Designing a minibinder against a bacterial single-stranded DNA-binding protein

The binder covered a largely hydrophobic patch of β-strands on a bacterial single-stranded DNA-binding protein, including the strand near its N-terminus, together with some adjoining loops.

Target sequence: MINNVVIIGRIANDPELKETTTGKMVTNVTLAVSRSFKNIKGEYETDFVTCTLWSGIAKSTVEHCEKGHLVGVKGRLQTRNYEDKEGKRIYVTEVIAERVTFLNASRNEISYQNELDNEIDDHLTVADK

Starting binder, 63 residues: SLVDEILHRRLMRMLRRAVRGFSPLTQRRIVRFVRENVSPAEVRGTVVTVIDPNRRASVLRAQ

The two are predicted to dock like this:
Amino acid sequence: MINNVVIIGRIANDPELKETTTGKMVTNVTLAVSRSFKNIKGEYETDFVTCTLWSGIAKSTVEHCEKGHLVGVKGRLQTRNYEDKEGKRIYVTEVIAERVTFLNASRNEISYQNELDNEIDDHLTVADK
Amino acid sequence: SLVDEILHRRLMRMLRRAVRGFSPLTQRRIVRFVRENVSPAEVRGTVVTVIDPNRRASVLRAQ
């Protein structure tokens, strides 16, 4: 049975390294993944996908990546559950990263992409292409 | 299988079209990453999501 997820996206928040009670290193990285199609209002929406990174991958990502970086994530889907304060069982599906590859463009390429992104972000004032 | 190889070629074709807005270097890095992490045997069970170079990306799975 195959459980394989491959995501290319931009890091949406600076990663922070944390330690569990058992001493394992962990970080959660949220990837911004824009949809390739417009919604009914003619707007492109962004999906935010949270990936869980463990141990060496977590350390490496925190050390080498920051918000805005383009990364590739290879991982798998995993589910877990817990009870909330009210006794309700909450089911969570998450991406467990098995490999993270830094796909950063050159500084020049990053600059061009950032300019386009900034124009779109400021673009409540700039015409659609 | 032959079907797997056909589906893999289709995935790679779709991928190359989806990333054309990136620089040539970035395109090669993305294509290489996907090729290395999605074999023909895996293509039917793999979800691939790629950011659109025009500030859009494919969703986590085909919608």
């Amino acid at each position: 049975m195959i459980n394989n997820v491959v995501i290319i996206g931009r890091i949406a928040n600076d990663p922070e390294l944390k330690e569990t009670t058992t001493g394992k290193m962990v970080t959660n990285v949220t990837l911004a993944v824009s949809r390739s199609f417009k919604n009914i209002k003619g707007e492109y929406e962004t999906d935010f996908v949270t990936c869980t990174l463990w141990s060496g991958i977590a350390k490496s990502t925190v050390e080498h990546c920051e918000k805005g970086h383009l990364v590739g994530v290879k991982g798998r889907l995993q589910t877990r559950n817990y009870e909330d304060k009210e006794g309700k069982r909450i089911y969570v599906t998450e991406v467990i990263a098995e490999r993270v590859t830094f796909l950063n463009a050159s500084r020049n390429e990053i600059s061009y992409q950032n300019e386009l992104d900034n124009e779109i972000d400021d673009h409540l004032t700039v015409a659609d292409k | 299988s032959l079907v797997d190889e056909i589906l893999h070629r289709r995935l790679m074709r779709m991928l190359r079209r989806a990333v054309r807005g990136f620089s040539p270097l970035t395109q090669r890095r993305i294509v290489r990453f996907v090729r290395e992490n999605v074999s023909p045997a895996e293509v039917r069970g793999t979800v691939v999501t790629v950011i659109d170079p025009n500030r859009r990306a494919s969703v986590l799975r085909a919608q």

The binder's first strand paired with target Asn4, Val6 and Ile8, its second strand ran beside target Ser34, and its second helix lay across the sheet. Each step mutated the template, meaning the best design so far, and was compared with it. All structures and binding outcomes here were predicted by computation, not measured.

The first step, Phe33Trp+Ala57Glu, was computed to be unfavorable. Binder Phe33 had rested on target Val6, Ile8, Gly72, Val73, Lys74 and Thr101, while Ala57 lay against target Val33 and Ser34. The variant could not be placed reliably. Either larger side chain may have crowded its site.

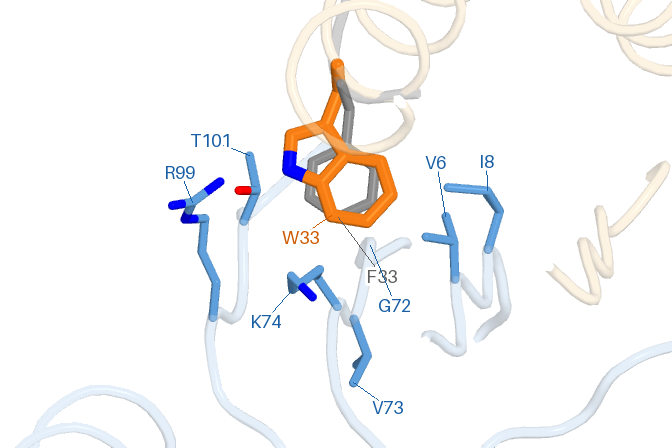
Phe33Trp near target Val6, Ile8 and Gly72, with the old side chain in gray, the new one in orange and target residues in blue. Only one of the repeated predictions is pictured each time, with dashes for its possible hydrogen bonds; some don't hold up in repeat predictions, and the text doesn't count them.

Glu42Gln+Thr46Pro ranked lower and left the binding mode uncertain. Binder Glu42 had only grazed the target, but Thr46, in the first strand, had hydrogen-bonded to target Asn4. Proline has neither a hydroxyl nor a backbone NH and suits strands poorly, making it the likelier cause.

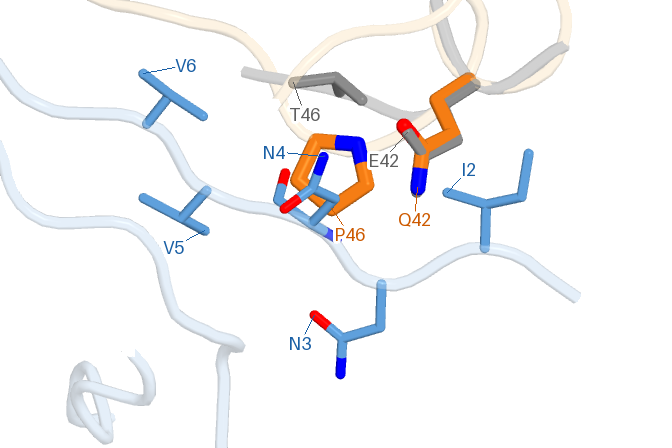
Thr46Pro+Glu42Gln beside target Ile2, Asn3 and Asn4.

With Glu42Pro+Thr49His, computed binding went down. Binder Thr49 had shared backbone hydrogen bonds with target Val6 and Ile8 and touched target Val33. Histidine lacks the β-branching that favors a strand, and proline restricts the loop at 42, so either might explain why no dependable complex emerged.

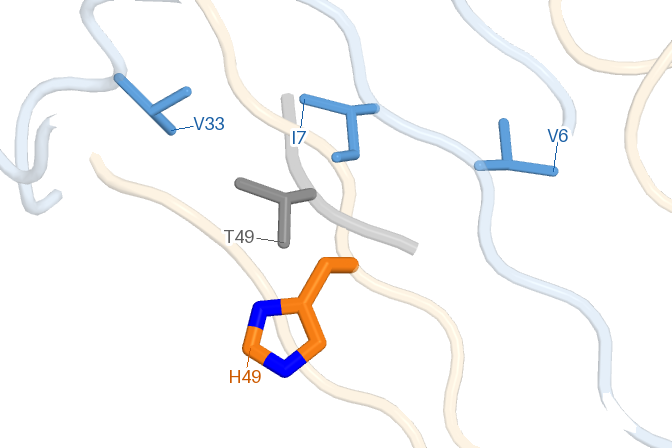
Thr49His near target Val6, Ile7 and Val33.

Val34Phe+Asn37Lys was predicted to destabilize the complex, whose geometry became unclear. Binder Val34 had just reached target Val6, whereas Asn37 had hydrogen-bonded to target Asn4 and Arg99 and leaned on Lys74. A lysine here would bring positive charge toward two basic residues, although the added bulk at 34 could also have mattered.

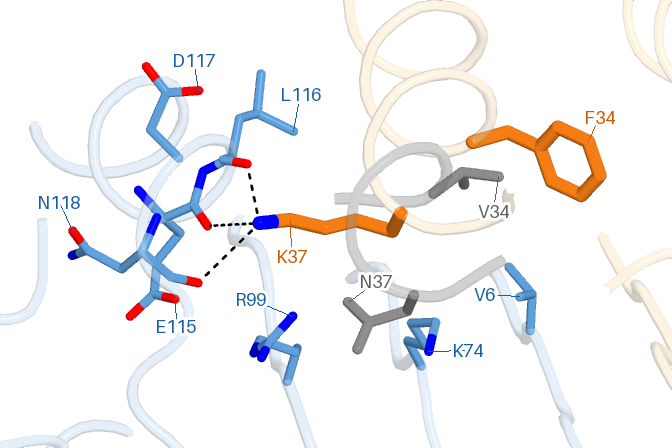
Asn37Lys+Val34Phe with target Val6, Lys74 and Arg99.

Val48Leu+Ser58Gln left computed binding about the same. Binder Leu48 made fuller contact with target Val6 than valine had, Gln58 gave up serine's faint contact with target Ser34 and Ser36, and the binder shifted. The extra hydrophobic contact brought no net gain, and neither mutation was kept.

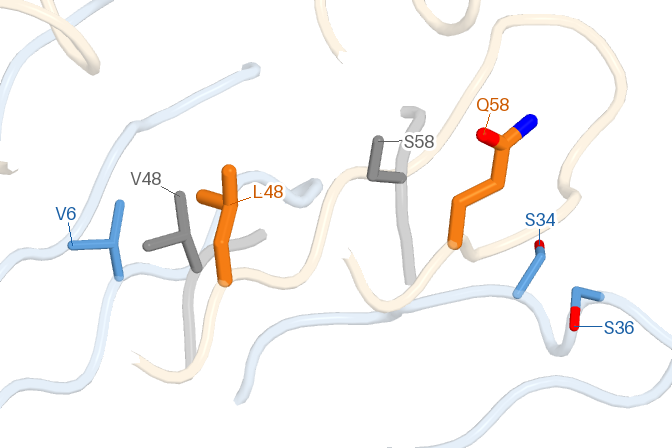
Ser58Gln+Val48Leu with target Val6, Ser34 and Ser36.

The next step, Ile30Trp+Thr46Asn, ranked lower. Binder Ile30 had sat against target Ile8, and Thr46 had engaged target Asn4. Tryptophan may have been too large between helix and sheet, and asparagine, though still polar, favors strands less than threonine does. The model offered no trustworthy arrangement in which to check either idea.

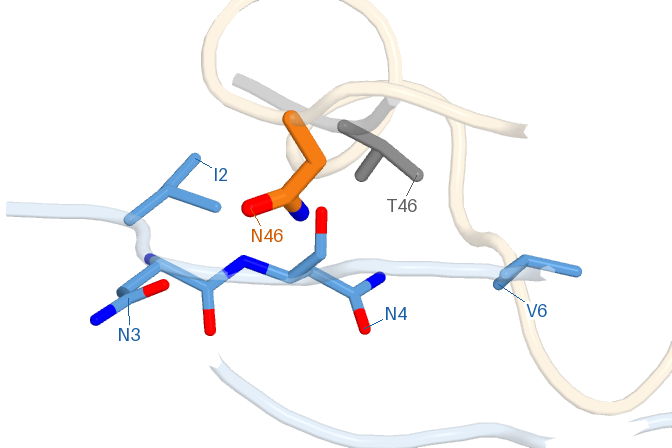
Thr46Asn beside target Asn3, Asn4 and Val6.

Computed binding went down for Ile30Leu+Ile51Tyr, and the binder's position was left unresolved. Binder Ile51 had paired through its backbone with target Ile8 and lain along target Gly9 and Arg10. An aromatic ring may not have fitted there, though even the modest change of shape at 30 could have disturbed the contact with target Ile8.

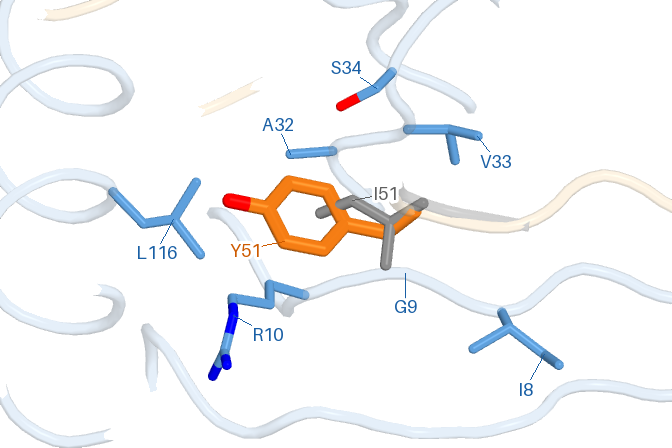
Ile51Tyr near target Gly9, Arg10 and Val33.

Phe33Tyr+Gly45Ala was computed to be unfavorable, with no well-defined complex. Tyrosine would add a hydroxyl to the binder ring that covered target Val6 and Gly72, and burying an unpaired polar group is costly. However, binder Gly45, in the loop skimming target Ile2 and Asn4, may have needed glycine's backbone freedom.

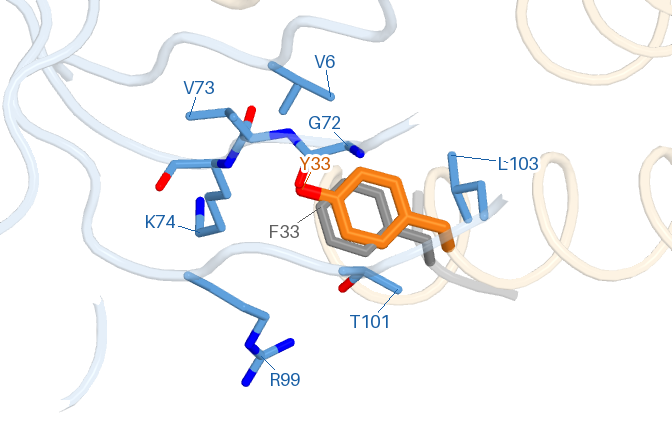
Phe33Tyr with target Val6, Gly72, Lys74 and Thr101.

Ser23Asn+Arg29Leu was predicted to stabilize the complex and became the template. Binder Ser23 had hydrogen-bonded to target Glu109, whereas Asn23 made no lasting contact. Leu29 lay against target Leu103, as arginine had, and the binder shifted so that its Ile51 reached target Val33. Matching leucine with leucine plausibly helped, but the two mutations were not separated.

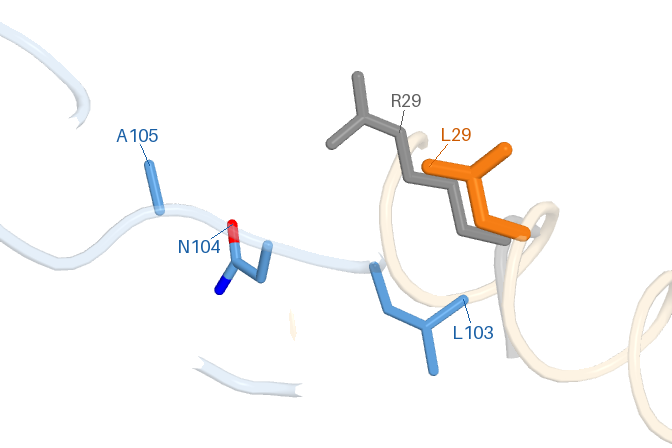
Arg29Leu beside target Leu103, Asn104 and Ala105.

Val3Glu+Leu29Arg ranked lower than this new template and could not be positioned with confidence. It returned a charged side chain to the contact with target Leu103, and added another in the binder's first helix, where Val3 had no regular target partner. The loss could not be assigned to the reversal alone.

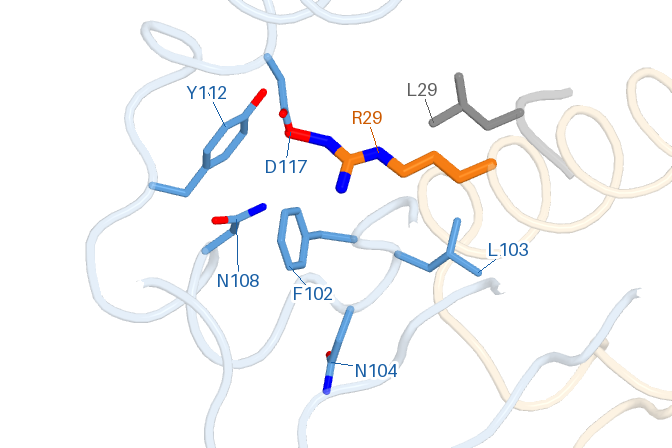
Leu29Arg near target Phe102, Leu103 and Asn104.

With Leu29Lys+Ile30Arg, computed binding went down sharply. Binder Leu29 and Ile30 had covered target Leu103 and Ile8, respectively. No reliable binding mode remained, probably because two adjacent positive charges were poor substitutes on a nonpolar surface.

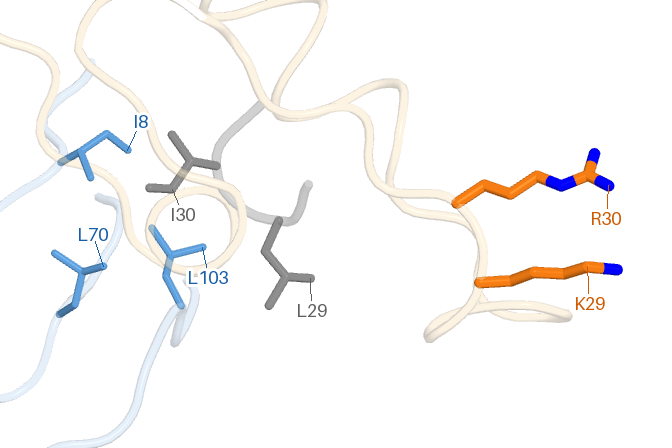
Ile30Arg+Leu29Lys with target Ile8, Leu70 and Leu103.

Val3Glu on its own was computed to be unfavorable, again leaving the placement uncertain. Since binder Val3 had not held onto the target, the contacts did not explain this. The result also meant that the earlier loss with Val3Glu+Leu29Arg said little about arginine at 29.

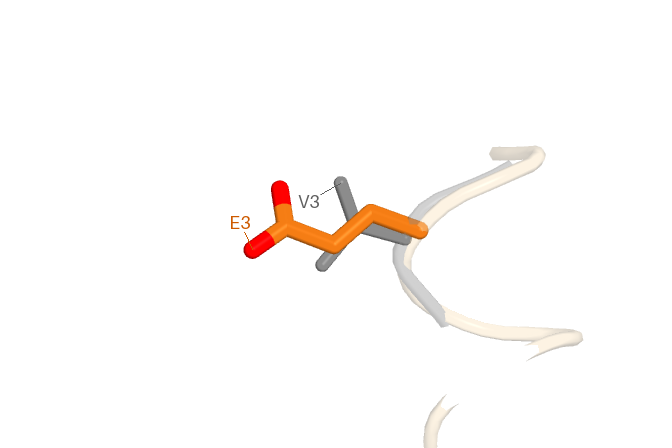
Val3Glu, with no target residue close enough to be drawn.

Leu29Phe+Leu60Phe ranked much lower and gave no convincing complex. Binder Leu29 had met target Leu103, while Leu60, in the second strand, had no persistent target contact. A rigid ring may have fitted poorly at 29, or the change at 60 may have disturbed the binder's own fold.

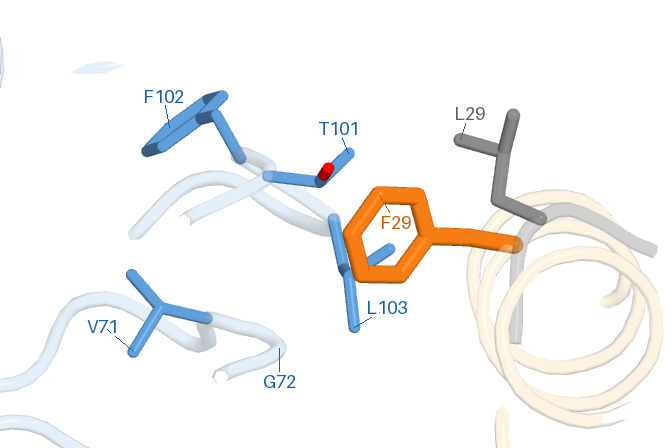
Leu29Phe near target Gly72, Thr101 and Leu103.

Thr26Tyr+Ala57Gln was predicted to destabilize the complex strongly. In this template, binder Thr26 only brushed target Leu70, Leu103 and Asn104, and Ala57 no longer held the target. Both replacements were larger, so crowding was possible, but such sparse contacts did not account for the loss of a defined binding mode.

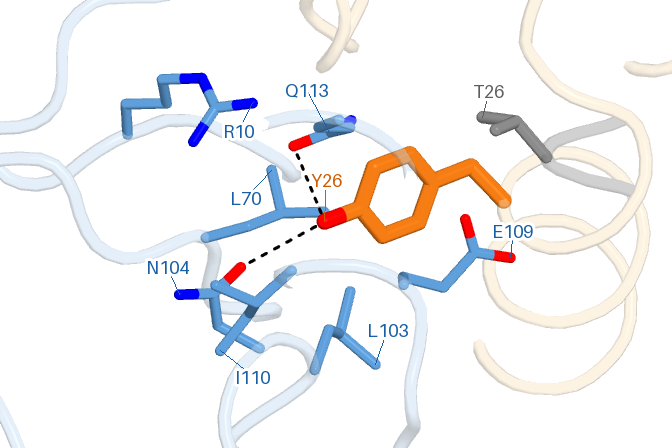
Thr26Tyr with target Leu70, Leu103 and Asn104.

Computed binding went far down with Asn23Tyr+Thr46Asp, and the binder had no settled position. Its Asn23 had been free of stable contacts, while Thr46 still hydrogen-bonded to target Asn4. Aspartate, like proline and asparagine before it, is a poor strand former. That pattern suggested a preference for threonine, although each replacement had come with a second mutation.

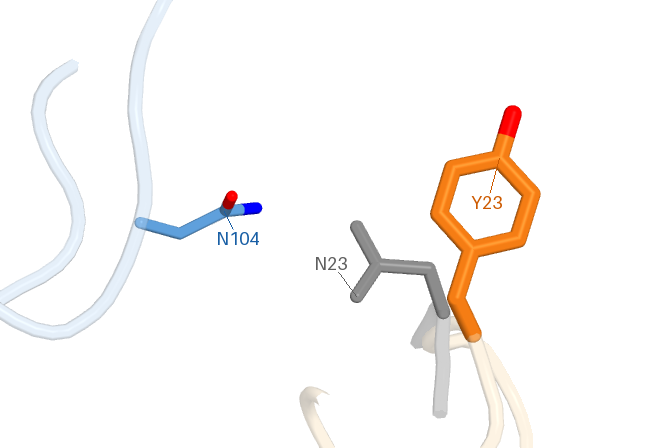
Asn23Tyr near target Asn104.

Phe22Tyr+Arg55Met ranked much higher and was adopted as the template. Binder Tyr22 kept the ring contact with target Leu70. Arg55 had merely skimmed target Ser34 and Tyr44, but Met55 lay against target Arg10 and Ala32 and formed backbone hydrogen bonding with Ser34. As the binder shifted, its Asn37 gained a hydrogen bond involving the backbone with target Lys74, and its Ile51 reached target Leu70. Removing a positive charge near target Arg10 may have let the second strand settle, though the contribution of Tyr22 remained unknown.

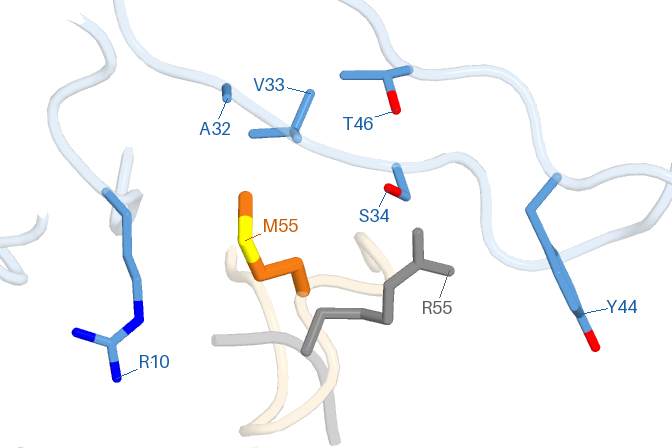
Arg55Met with target Arg10, Ala32, Ser34 and Tyr44.

Arg28Met+Leu29Phe was computed to be strongly unfavorable, with no credible placement. Binder Arg28 had lacked a steady partner, and Leu29 now touched target Leu103 only lightly. This was the second large loss involving Phe29, which hinted that the ring suited this helix position poorly without isolating it as the cause.

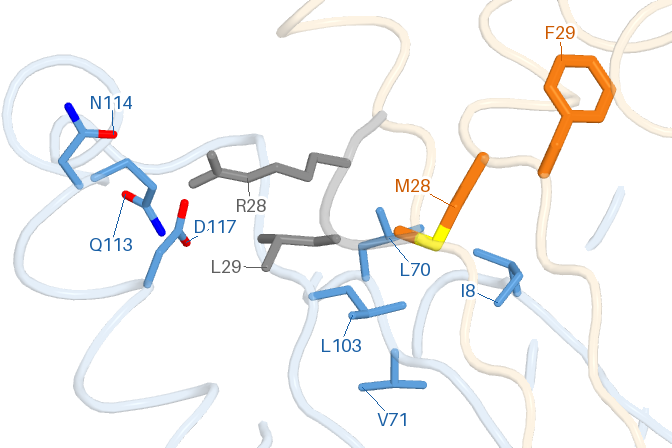
Leu29Phe+Arg28Met near target Leu103, Gln113, Asn114 and Asp117.

The single mutation Thr49Ile was predicted to stabilize the complex and was carried into the template. Binder Ile49 kept threonine's backbone bonds to target Val6 and Ile8 and its contact with target Ile7. Isoleucine retains β-branching while replacing the hydroxyl with hydrocarbon, which probably suited that nonpolar neighbor. The binder moved, bringing its Phe33 onto target Leu103, Val47 onto target Val5 and Ile51 onto target Leu31. In exchange, binder Val50 left target Ile8, and Ile51 left target Arg10 and Leu70.

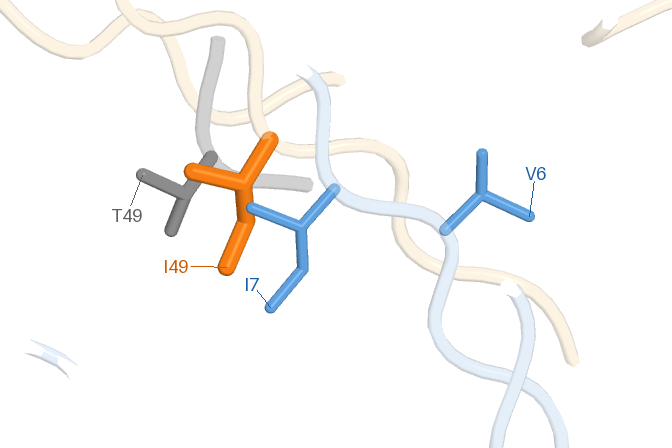
Thr49Ile beside target Val6 and Ile7.

Arg28Glu+Ile51Met ranked lower. Binder Arg28 had by now come to hydrogen-bond with target Asn114 and lie against Asp117. Glu28 did neither, perhaps repelled by the aspartate. Met51 kept the backbone pairing with target Ile8 and the contacts with Gly9 and Val33, but lost Leu31. New contacts from binder Val50, Arg56 and Ala57 to target Ile8, Tyr44 and Ser34, respectively, did not make up the difference.

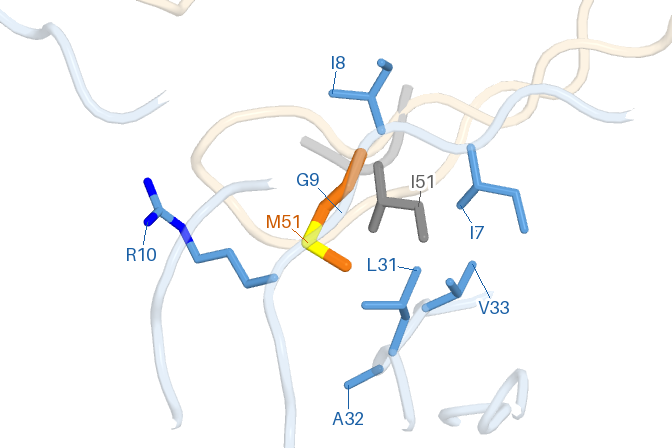
Ile51Met with target Ile8, Gly9, Leu31 and Val33.

The best design overall carried Phe22Tyr+Ser23Asn+Arg29Leu+Thr49Ile+Arg55Met. It ranked much higher than the starting binder, and its interface was predicted with confidence.

Final binder: SLVDEILHRRLMRMLRRAVRGYNPLTQRLIVRFVRENVSPAEVRGTVVIVIDPNMRASVLRAQ

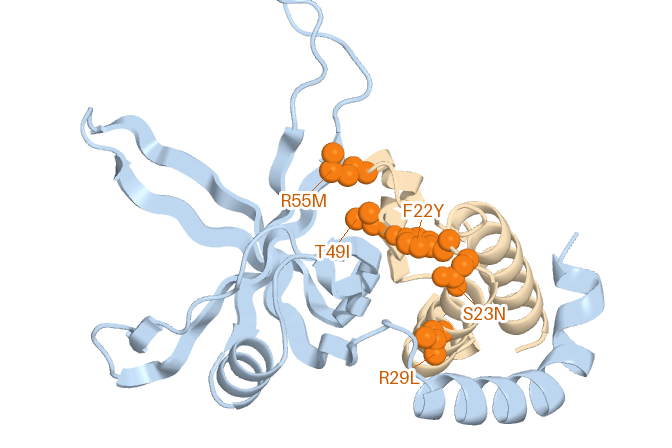
The whole final complex, with the target in pale blue, the binder in pale orange and the side chains that differ from the start as orange spheres.

Taken together, the predictions favored a binder that extended the target's sheet with β-branched residues. Binder Val47, Ile49 and Ile51 paired along target Asn4, Val6 and Ile8 while covering nonpolar side chains, and Thr46 supplied a polar partner for Asn4. Isoleucine at 49 was the only gain traced to a single mutation. In the second strand, uncharged Met55 was favored beside target Ala32 and Ser34.

Over the sheet, the predictions favored binder Phe33 on the patch around target Val6 and Gly72, Ile30 on target Ile8, Leu29 on target Leu103 and an aromatic residue at 22 on target Leu70. At the edges, they favored neutral, polar Asn37 near target Lys74 and Arg99, and positive Arg28 near target Asn114 and Asp117.

The changes to avoid, judging by the predictions, were larger rings at binder positions 29, 30, 33 and 51, a pair of charges at 29 and 30, like charges facing each other, poor strand formers at 46, histidine at 49 and glutamate at 3. All but the last came from paired mutations, so they remained inferences about the individual positions.